Fitting a nanobody to a DUF448 protein

A protein surface that mixes oily side chains with charged and polar ones makes conflicting demands on a binder. Covering the oily groups is favorable, but covering the polar ones strips away their water, a cost that new hydrogen bonds or salt bridges must repay. Here that surface belongs to a DUF448 domain-containing protein from Actinomycetota, and the binder is a nanobody with the recognition loops CDR1, CDR2 and CDR3. The structures and binding effects described may be plausible, but all are computed and none is measured.

Target sequence, possibly one domain of the protein: MTTSDTRTAVPERTCIGCRRHRPQSEMIRCALSAHVATVSRTAAGRGAWLCSYECFRTAERKKAFERAWKASISAAIVRDLDEKVRFAFEGVIINMEQFSSTKG

Starting nanobody: QVQLQESGGGLVQAGGSLRLSCAASGNTFSINAMGWYRQAPGKEREFVAAINRIGRTLYADSVKGRFTISRDNAKNTVYLQMNSLKPEDTAVYYCASFIQDYWGQGTQVTVSS

Modelled complex:
């Protein structure tokens, strides 16, 4: 299959925080396996996709992770994931303009 | 396209030190966070340490205080300084990026007792 073209088709995913559809290249994937939550495209388990740290906070507040993973999520797991998600979005240059369009 | 190449693995006695390097090449401008995972025989790959574009670091609890991750942006290279090594640290160590999910080939670290 192609391509020398940098415009490779990328699957879209729904952000569990804001519910918008984005190319997965603009998002992180969080997964829960064996009671360990991680940021990984390849880790086993159900994936939950996020487009920003703000969306992580929204997803936590709405219990969207528990719905997506069909599992209770301990406070310790949430705190560990919070640190990893914040880390993943700090200083990253991705297509973030759509997340900043509402600033005053 | 990004390629990641690990180096610096080897055999070391317990209590010793090794320094792993991960050189990134290709379109490295898009890489935001890089880190190290390790996989021991018969085990799942586990997170070790990571450093993001602004220099903030994360460590697995099992390596805190013994391992130090650092980054040389001019060389597009990430380093893992491993001190006070234990036999439990024996694994293949993989360099990886967080969001783009690029992976190196792995480098073997063996810690003898």
């Amino acid at each position: 299959m192609t391509t020398s073209d940098t415009r490779t088709a990328v699957p879209e995913r729904t952000c569990i925080g804001c519910r918008r559809h984005r190319p997965q290249s603009e998002m992180i994937r969080c997964a829960l396996s064996a009671h360990v939550a991680t940021v990984s495209r390849t880790a086993a388990g159900r994936g939950a996709w996020l487009c920003s740290y703000e969306c992580f906070r929204t997803a936590e507040r709405k219990k969207a992770f528990e719905r997506a993973w069909k599992a209770s999520i301990s406070a310790a797991i949430v705190r560990d994931l919070d640190e990893k998600v914040r880390f993943a979005f700090e200083g990253v240059i991705i297509n973030m303009e759509q997340f900043s369009s509402t600033k005053g | 396209q990004v390629q990641l190449q690990e180096s610096g693995g080897g055999l070391v006695q317990a209590g010793g030190s090794l320094r792993l390097s991960c050189a990134a090449s290709g379109n490295t401008f898009s890489i935001n966070a890089m880190g190290w995972y390790r996989q021991a025989p018969g085990k799942e790959r586990e997170f070790v340490a990571a450093i993001n574009r602004i220099g903030r670091t994360l460590y697995a609890d099992s390596v805190k205080g013994r391992f130090t991750i650092s980054r040389d942006n001019a060389k597009n290279t990430v380093y893992l300084q491993m001190n006070s090594l234990k036999p439990e640290d024996t694994a293949v160590y993989y360099c990886a990026s967080f969001i783009q999910d690029y992976w190196g080939q792995g480098t073997q670290v063996t810690v003898s007792s």

Residues are numbered sequentially along each chain, without an antibody numbering scheme. Every change is in the nanobody, and target residues are identified as such. Each variant is compared with the parent sequence, meaning the best design so far. At first this is the starting nanobody, which has no reliably predicted way of sitting on the target.

1. Q: What does Ile51Val/Asn52Ile/Arg56Met do in CDR2, where the old residues have no established contacts? A: It is predicted to be damaging. The variant trades an amide and a positive charge for nonpolar groups and still finds no settled position, so there are no contacts to explain the decline.

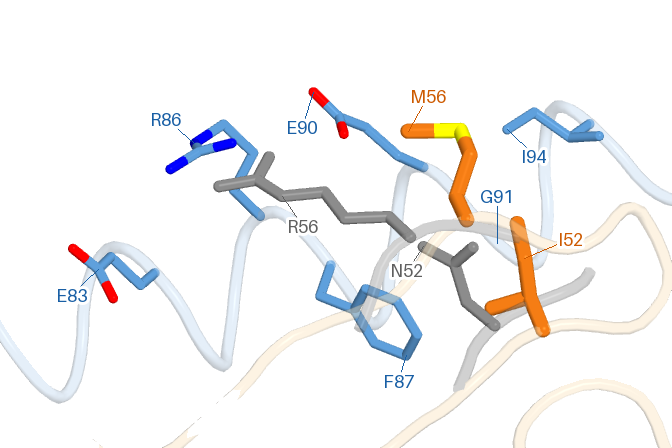
Asn52Ile and Arg56Met near target Glu83, Phe87 and Glu90, with old side chains in gray, new ones in orange and target residues in blue. Dashes in these pictures mark polar contacts in a single prediction; a bond that most other predictions lack is treated as absent in the text.

2. Q: Ile51Tyr/Phe98Leu adds an aromatic ring to CDR2 and removes one from CDR3, at positions with no known partners. How does it fare? A: This pair is predicted to be damaging. Its placement remains uncertain, and neither change can be singled out.

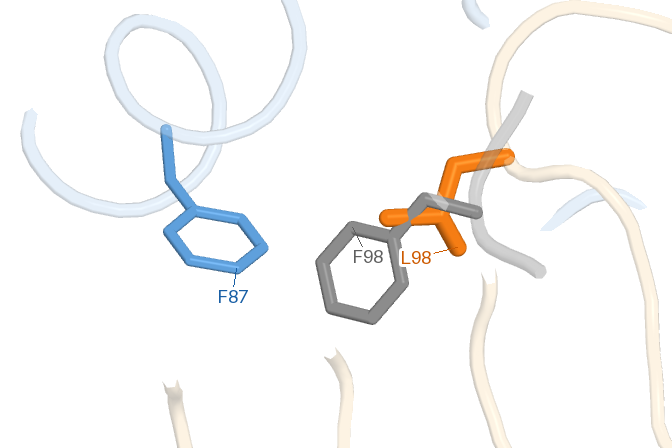
Phe98Leu beside target Phe87.

3. Q: What follows from Ile51Phe/Asn52Leu, which makes these CDR2 neighbors, still without assigned contacts, bulkier and more oily? A: The prediction is a damaging effect, again with no dependable binding position. Added grease in this loop is evidently not enough to anchor the nanobody.

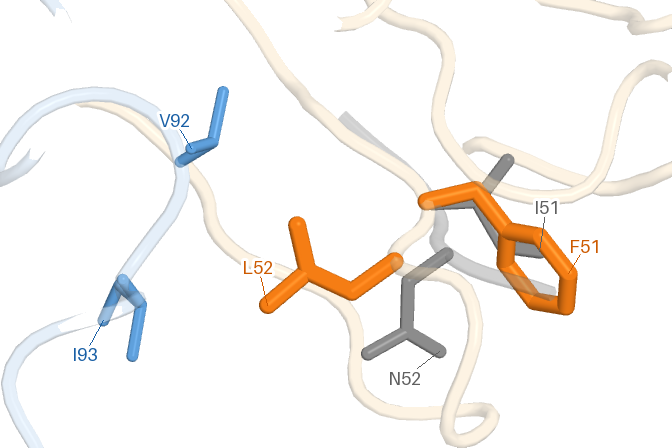
Asn52Leu and Ile51Phe near target Val92 and Ile93, with the old binder laid onto the new pose.

4. Q: Leu58Pro/Asp101Gly constrains the backbone in CDR2 and loosens it in CDR3, replacing residues whose partners are undefined. What is the effect? A: It is predicted to be damaging. No trustworthy interface appears to show why, and the starting nanobody remains the parent sequence.

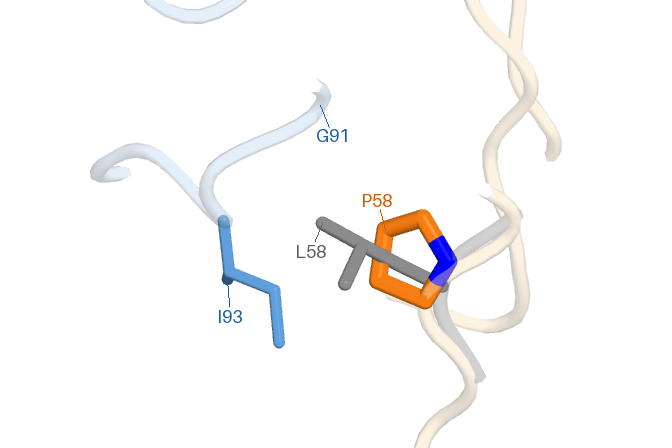
Leu58Pro near target Gly91 and Ile93, with the old binder laid onto the new pose.

5. Q: What about Met34Ile/Phe98Tyr/Ile99Leu, conservative changes in CDR1 and CDR3 at positions that likewise lack established contacts? A: The combination is predicted to be strongly advantageous and becomes the parent sequence. The nanobody now settles in a defined position. Tyr98 lies against target Val39, Phe87 and Ala88, while Leu99 rests on target Ile28 and Arg41 and forms a backbone-to-backbone hydrogen bond with that arginine. Ile34 makes no lasting contact. CDR3 seems to fit a largely nonpolar patch spanning strands and a helix, although no single change can take the credit.

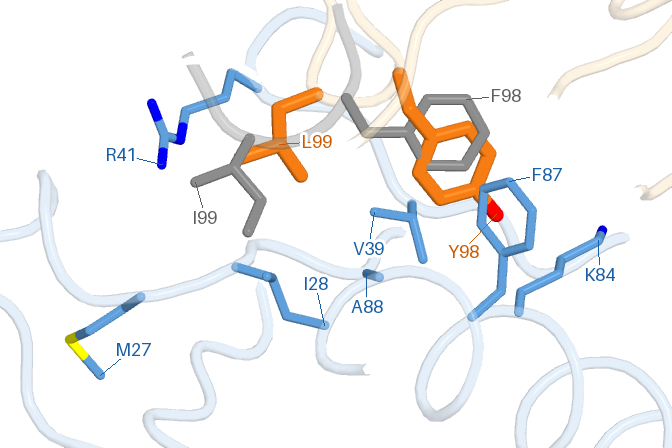
Ile99Leu and Phe98Tyr with target Ile28, Val39, Arg41, Phe87 and Ala88.

6. Q: In the binder, Ala50 touches target Phe87, Ile54 leans on target Glu90, and Tyr98 covers target Val39, Phe87 and Ala88. What does Ala50Thr/Ile54Asn/Tyr98His do? A: It is predicted to be damaging. Thr50 keeps its contact, but Asn54 only grazes target Glu90 and His98 no longer reaches target Val39. The binder's Asp101 gains packing on target Arg41. The more polar replacements probably cover the surface less well.

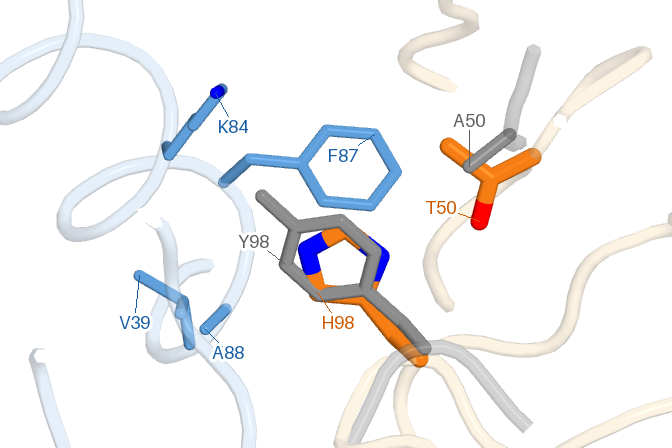
Tyr98His and Ala50Thr with target Val39, Phe87 and Ala88.

7. Q: Asn52 packs against target Phe87 and hydrogen-bonds to its backbone and to target Glu90. Gln100 bonds to target Ser40, Thr42 and the Val39 backbone, and Tyr98 occupies the nonpolar patch. How does Asn52Phe/Tyr98Ile/Gln100Asn compare? A: It is predicted to be severely damaging, and the defined binding position disappears. Phenylalanine cannot make the amide's hydrogen bonds, isoleucine lacks a broad ring, and asparagine has less reach than glutamine. Any of these could contribute.

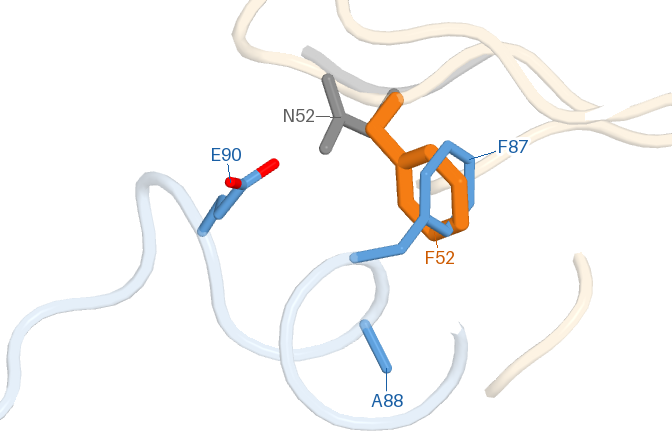
Asn52Phe near target Phe87, Ala88 and Glu90, with the variant laid onto the earlier design's pose.

8. Q: Asn27Ser/Asn52Tyr/Tyr98Asn alters a CDR1 residue with no regular partner and swaps the amide and ring that both touch target Phe87. What results? A: A heavily damaging effect is predicted, with no reliable placement. The same chemical groups are present at 52 and 98, but they appear not to be interchangeable: one site probably needs a compact hydrogen bonder and the other a large packing surface.

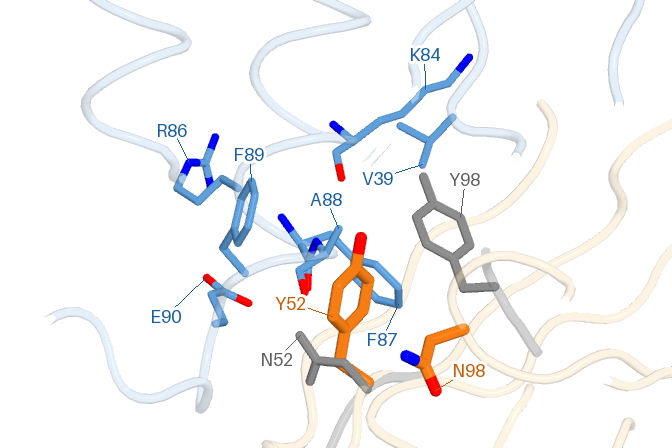
Asn52Tyr and Tyr98Asn near target Val39, Phe87, Ala88 and Glu90, with the variant laid onto the earlier design's pose.

9. Q: Ile34 has no persistent target contact, and Ile54 rests on target Glu90. How does Ile34Leu/Ile54Val affect the design? A: It is predicted to be advantageous, and both changes enter the parent sequence. Leu34 remains out of contact, Val54 preserves the packing on target Glu90, and the binder's Asp101 now packs against target Arg41. That last contact also arose in the less successful variant 6, so it is a weak explanation for the gain.

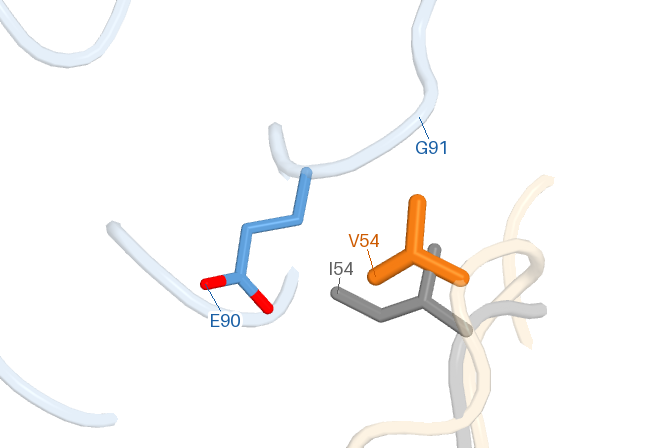
Ile54Val beside target Glu90 and Gly91.

10. Q: Val54 sits against target Glu90, and Leu58 against target Glu83 and Phe87. What happens with the larger rings of Val54Tyr/Leu58Tyr? A: They are predicted to be very damaging. Tyr58 keeps the same neighbors, but Tyr54 loses steady contact, and the binder's Asn52 loses its hydrogen bonds to target Glu90 and the Phe87 backbone. A new bond from Tyr98 to the target's Lys84 backbone does not compensate. The extra bulk may nudge CDR2 out of register.

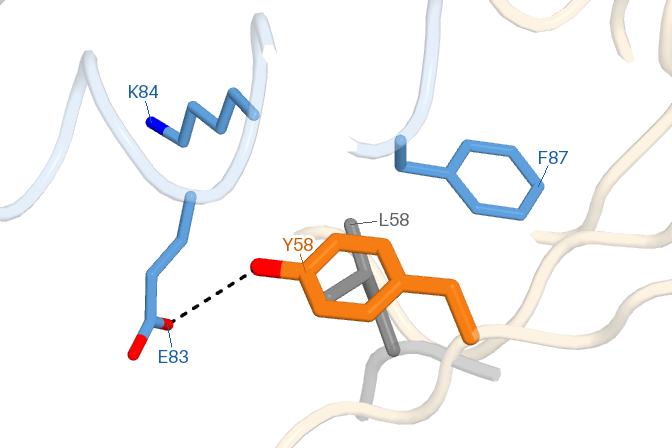
Leu58Tyr with target Glu83, Lys84 and Phe87.

11. Q: Neither Ile31 in CDR1 nor Gly55 in CDR2 touches the target consistently. What comes of Ile31Val/Gly55Leu? A: The pair is predicted to be advantageous and is carried into the parent sequence. Neither new residue makes steady contact, and Asp101 loses its packing on target Arg41, though the two form a salt bridge in this design. The contacts do not account for the improvement; an effect on loop shape is one possibility.

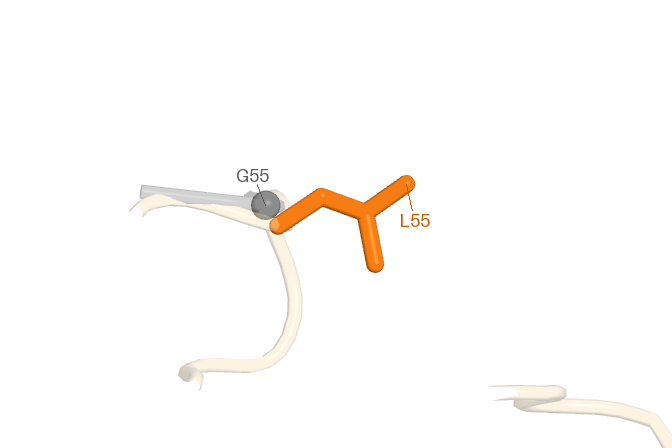
Gly55Leu, with no target residue close enough to be drawn.

12. Q: Ala50 touches target Phe87, while Arg56 lies along target Phe87 and Glu90 and forms a salt bridge with the glutamate. What is the verdict on Ala50Ile/Arg56Tyr? A: It is predicted to be severely damaging, leaving the nanobody without a settled position. Tyrosine cannot replace the charge pairing, and isoleucine may crowd a spot that suits alanine, but these effects cannot be separated.

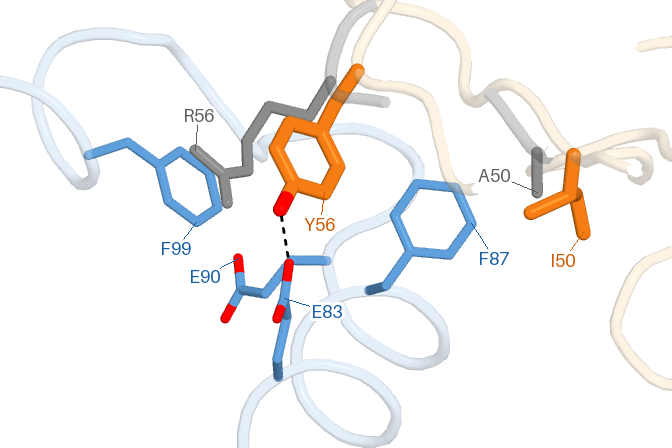
Arg56Tyr and Ala50Ile with target Glu83, Phe87, Glu90 and Phe99.

13. Q: Ile51 just brushes target Phe87, and Asp101 pairs its negative charge with target Arg41. How does Ile51Leu/Asp101Tyr fare? A: The predicted effect is strongly damaging. Leu51 remains marginal. Tyr101 packs on target Arg41 and bonds to the target's Gln24 backbone, but the salt bridge is gone. Leu99 also loses its packing and backbone bond with target Arg41, and the Gln100 backbone lets go of target Thr42. Replacing the aspartate probably unseats this stretch of CDR3.

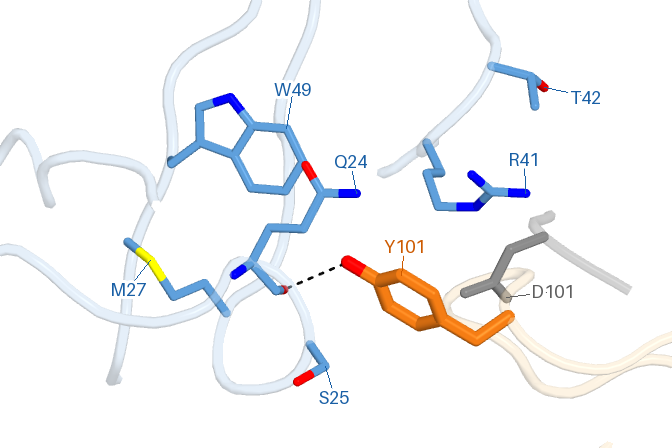
Asp101Tyr with target Gln24, Arg41 and Thr42.

14. Q: Ile51Leu/Leu99Asn combines the same change at the edge of target Phe87 with one at the leucine that holds target Ile28 and Arg41. What does it do? A: It too is predicted to be highly damaging. Asn99 gives up the leucine's contacts and bonds to the target's Ser25 backbone. Gln100 trades its bonds to target Ser40 and Thr42 for one to the Arg41 backbone. A polar amide likely suits this oily spot poorly, though Ile51Leu, shared with variant 13, may contribute despite its unchanged contact.

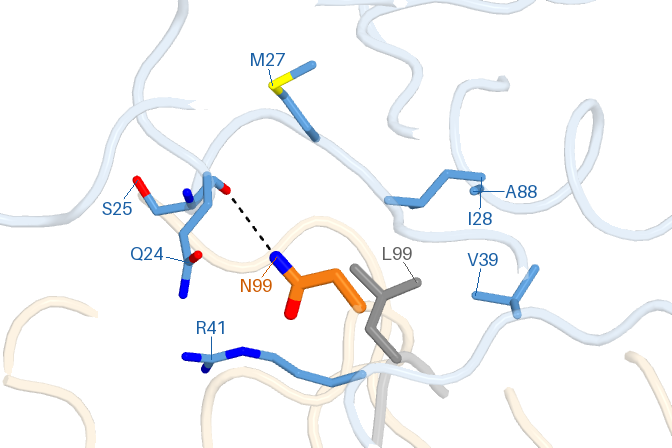
Leu99Asn with target Ser25, Ile28, Val39 and Arg41.

15. Q: Leu99 engages target Ile28 and Arg41, while Gln100 packs on and bonds to target Ser40 and uses its backbone to bond to target Thr42. What follows from Leu99Ala/Gln100Pro? A: A large damaging effect is predicted. Ala99 touches only target Val39, and Pro100 merely skims target Ser40 and Arg41, although Asp101 regains packing on that arginine. Alanine is probably too short, and proline has neither a polar side chain nor a backbone NH to sustain the hydrogen bonding.

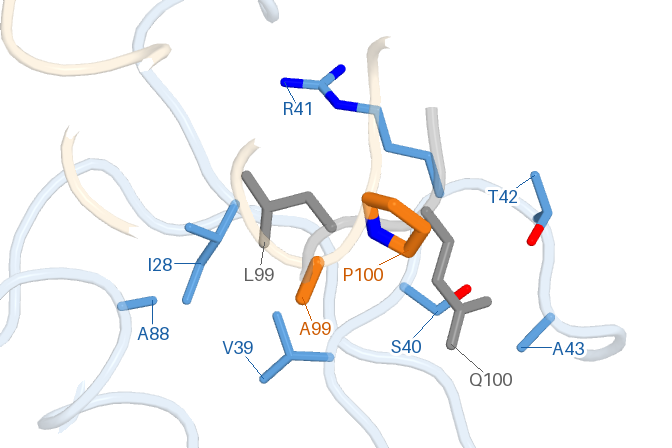
Leu99Ala and Gln100Pro with target Ile28, Val39, Ser40, Arg41 and Thr42.

16. Q: Asn32 in CDR1 bonds to the backbone of target Ala88 and Glu90, Arg56 meets target Phe87 and Glu90, and Leu99 holds target Ile28 and Arg41. How does Asn32Thr/Arg56Lys/Leu99Phe compare? A: It is predicted to be damaging. Phe99 keeps the leucine's contacts and adds target Val39 and Ala88, and the binder's Phe29 reaches target Glu26, Met27 and Ile28. However, Thr32 exchanges hydrogen bonding for packing on target Val92, Lys56 keeps the salt bridge but leaves target Phe87, and Gln100 loses its bond to target Thr42. These losses seem to outweigh the broader packing.

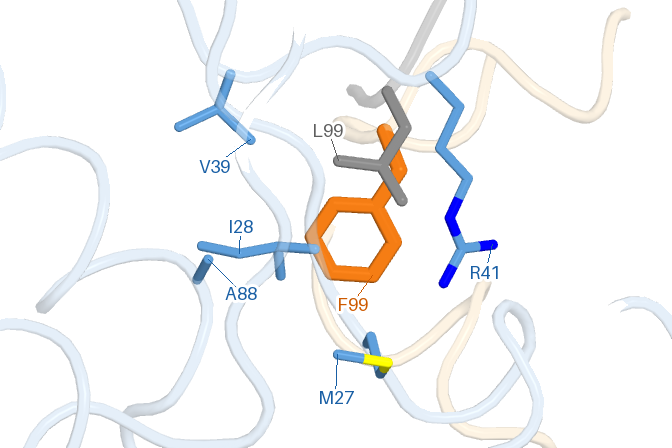
Leu99Phe with target Ile28, Val39, Arg41 and Ala88.

17. Q: Tyr98 and Leu99 together cover target Ile28, Val39, Arg41, Phe87 and Ala88. What is the effect of Tyr98Pro/Leu99Val? A: It is predicted to be severely damaging, and no dependable binding position survives. Both replacements are nonpolar, so the likely problem is shape: they offer less surface, and proline restricts the backbone next to the residue that bonds to target Arg41.

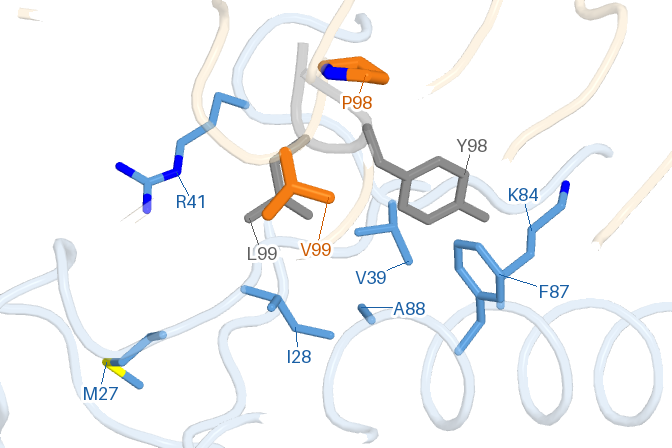
Leu99Val and Tyr98Pro with target Ile28, Val39, Arg41, Phe87 and Ala88.

The best design overall is variant 11, which carries Ile31Val/Met34Leu/Ile54Val/Gly55Leu/Phe98Tyr/Ile99Leu relative to the start. It is predicted to bind far better than the starting nanobody, through a confidently modelled interface.

Final nanobody: QVQLQESGGGLVQAGGSLRLSCAASGNTFSVNALGWYRQAPGKEREFVAAINRVLRTLYADSVKGRFTISRDNAKNTVYLQMNSLKPEDTAVYYCASYLQDYWGQGTQVTVSS

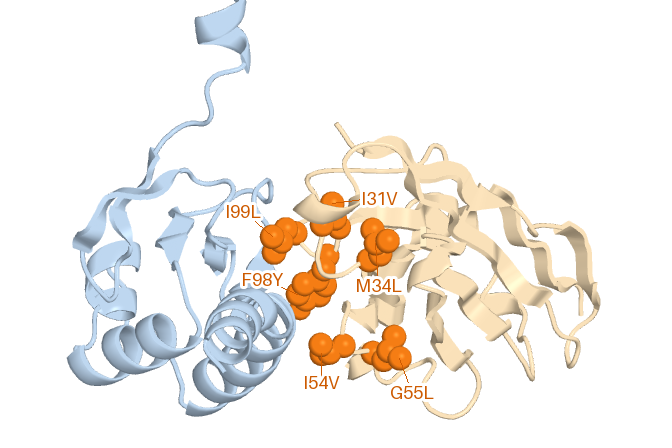
The final complex, with the target in pale blue, the binder in pale orange and side chains that differ from the start as orange spheres.

On this target, the predictions favor a nonpolar center held in register by polar contacts. In CDR3, that means a large aromatic residue at 98, here tyrosine, over target Val39, Phe87 and Ala88, and leucine at 99 against target Ile28 and Arg41, with its backbone bonded to the arginine. Beside them, Gln100 supplies hydrogen bonds to target Ser40 and Thr42, and Asp101 supplies a negative charge for target Arg41.

Around target Phe87 and Glu90, the predictions favor small Ala33 and Ala50, modest aliphatic Val54 and Leu58, hydrogen-bonding amides at Asn32 and Asn52, and Arg56 for both packing and charge. Val31, Leu34 and Leu55 are worth retaining, although they make no steady contact.

The predictions disfavor added aromatic bulk in CDR2, small or polar replacements at 98 and 99, proline in CDR3, and giving up salt bridges or backbone hydrogen bonds for extra packing. Because every variant combines changes, these preferences are inferences from groups of changes rather than tests of single residues.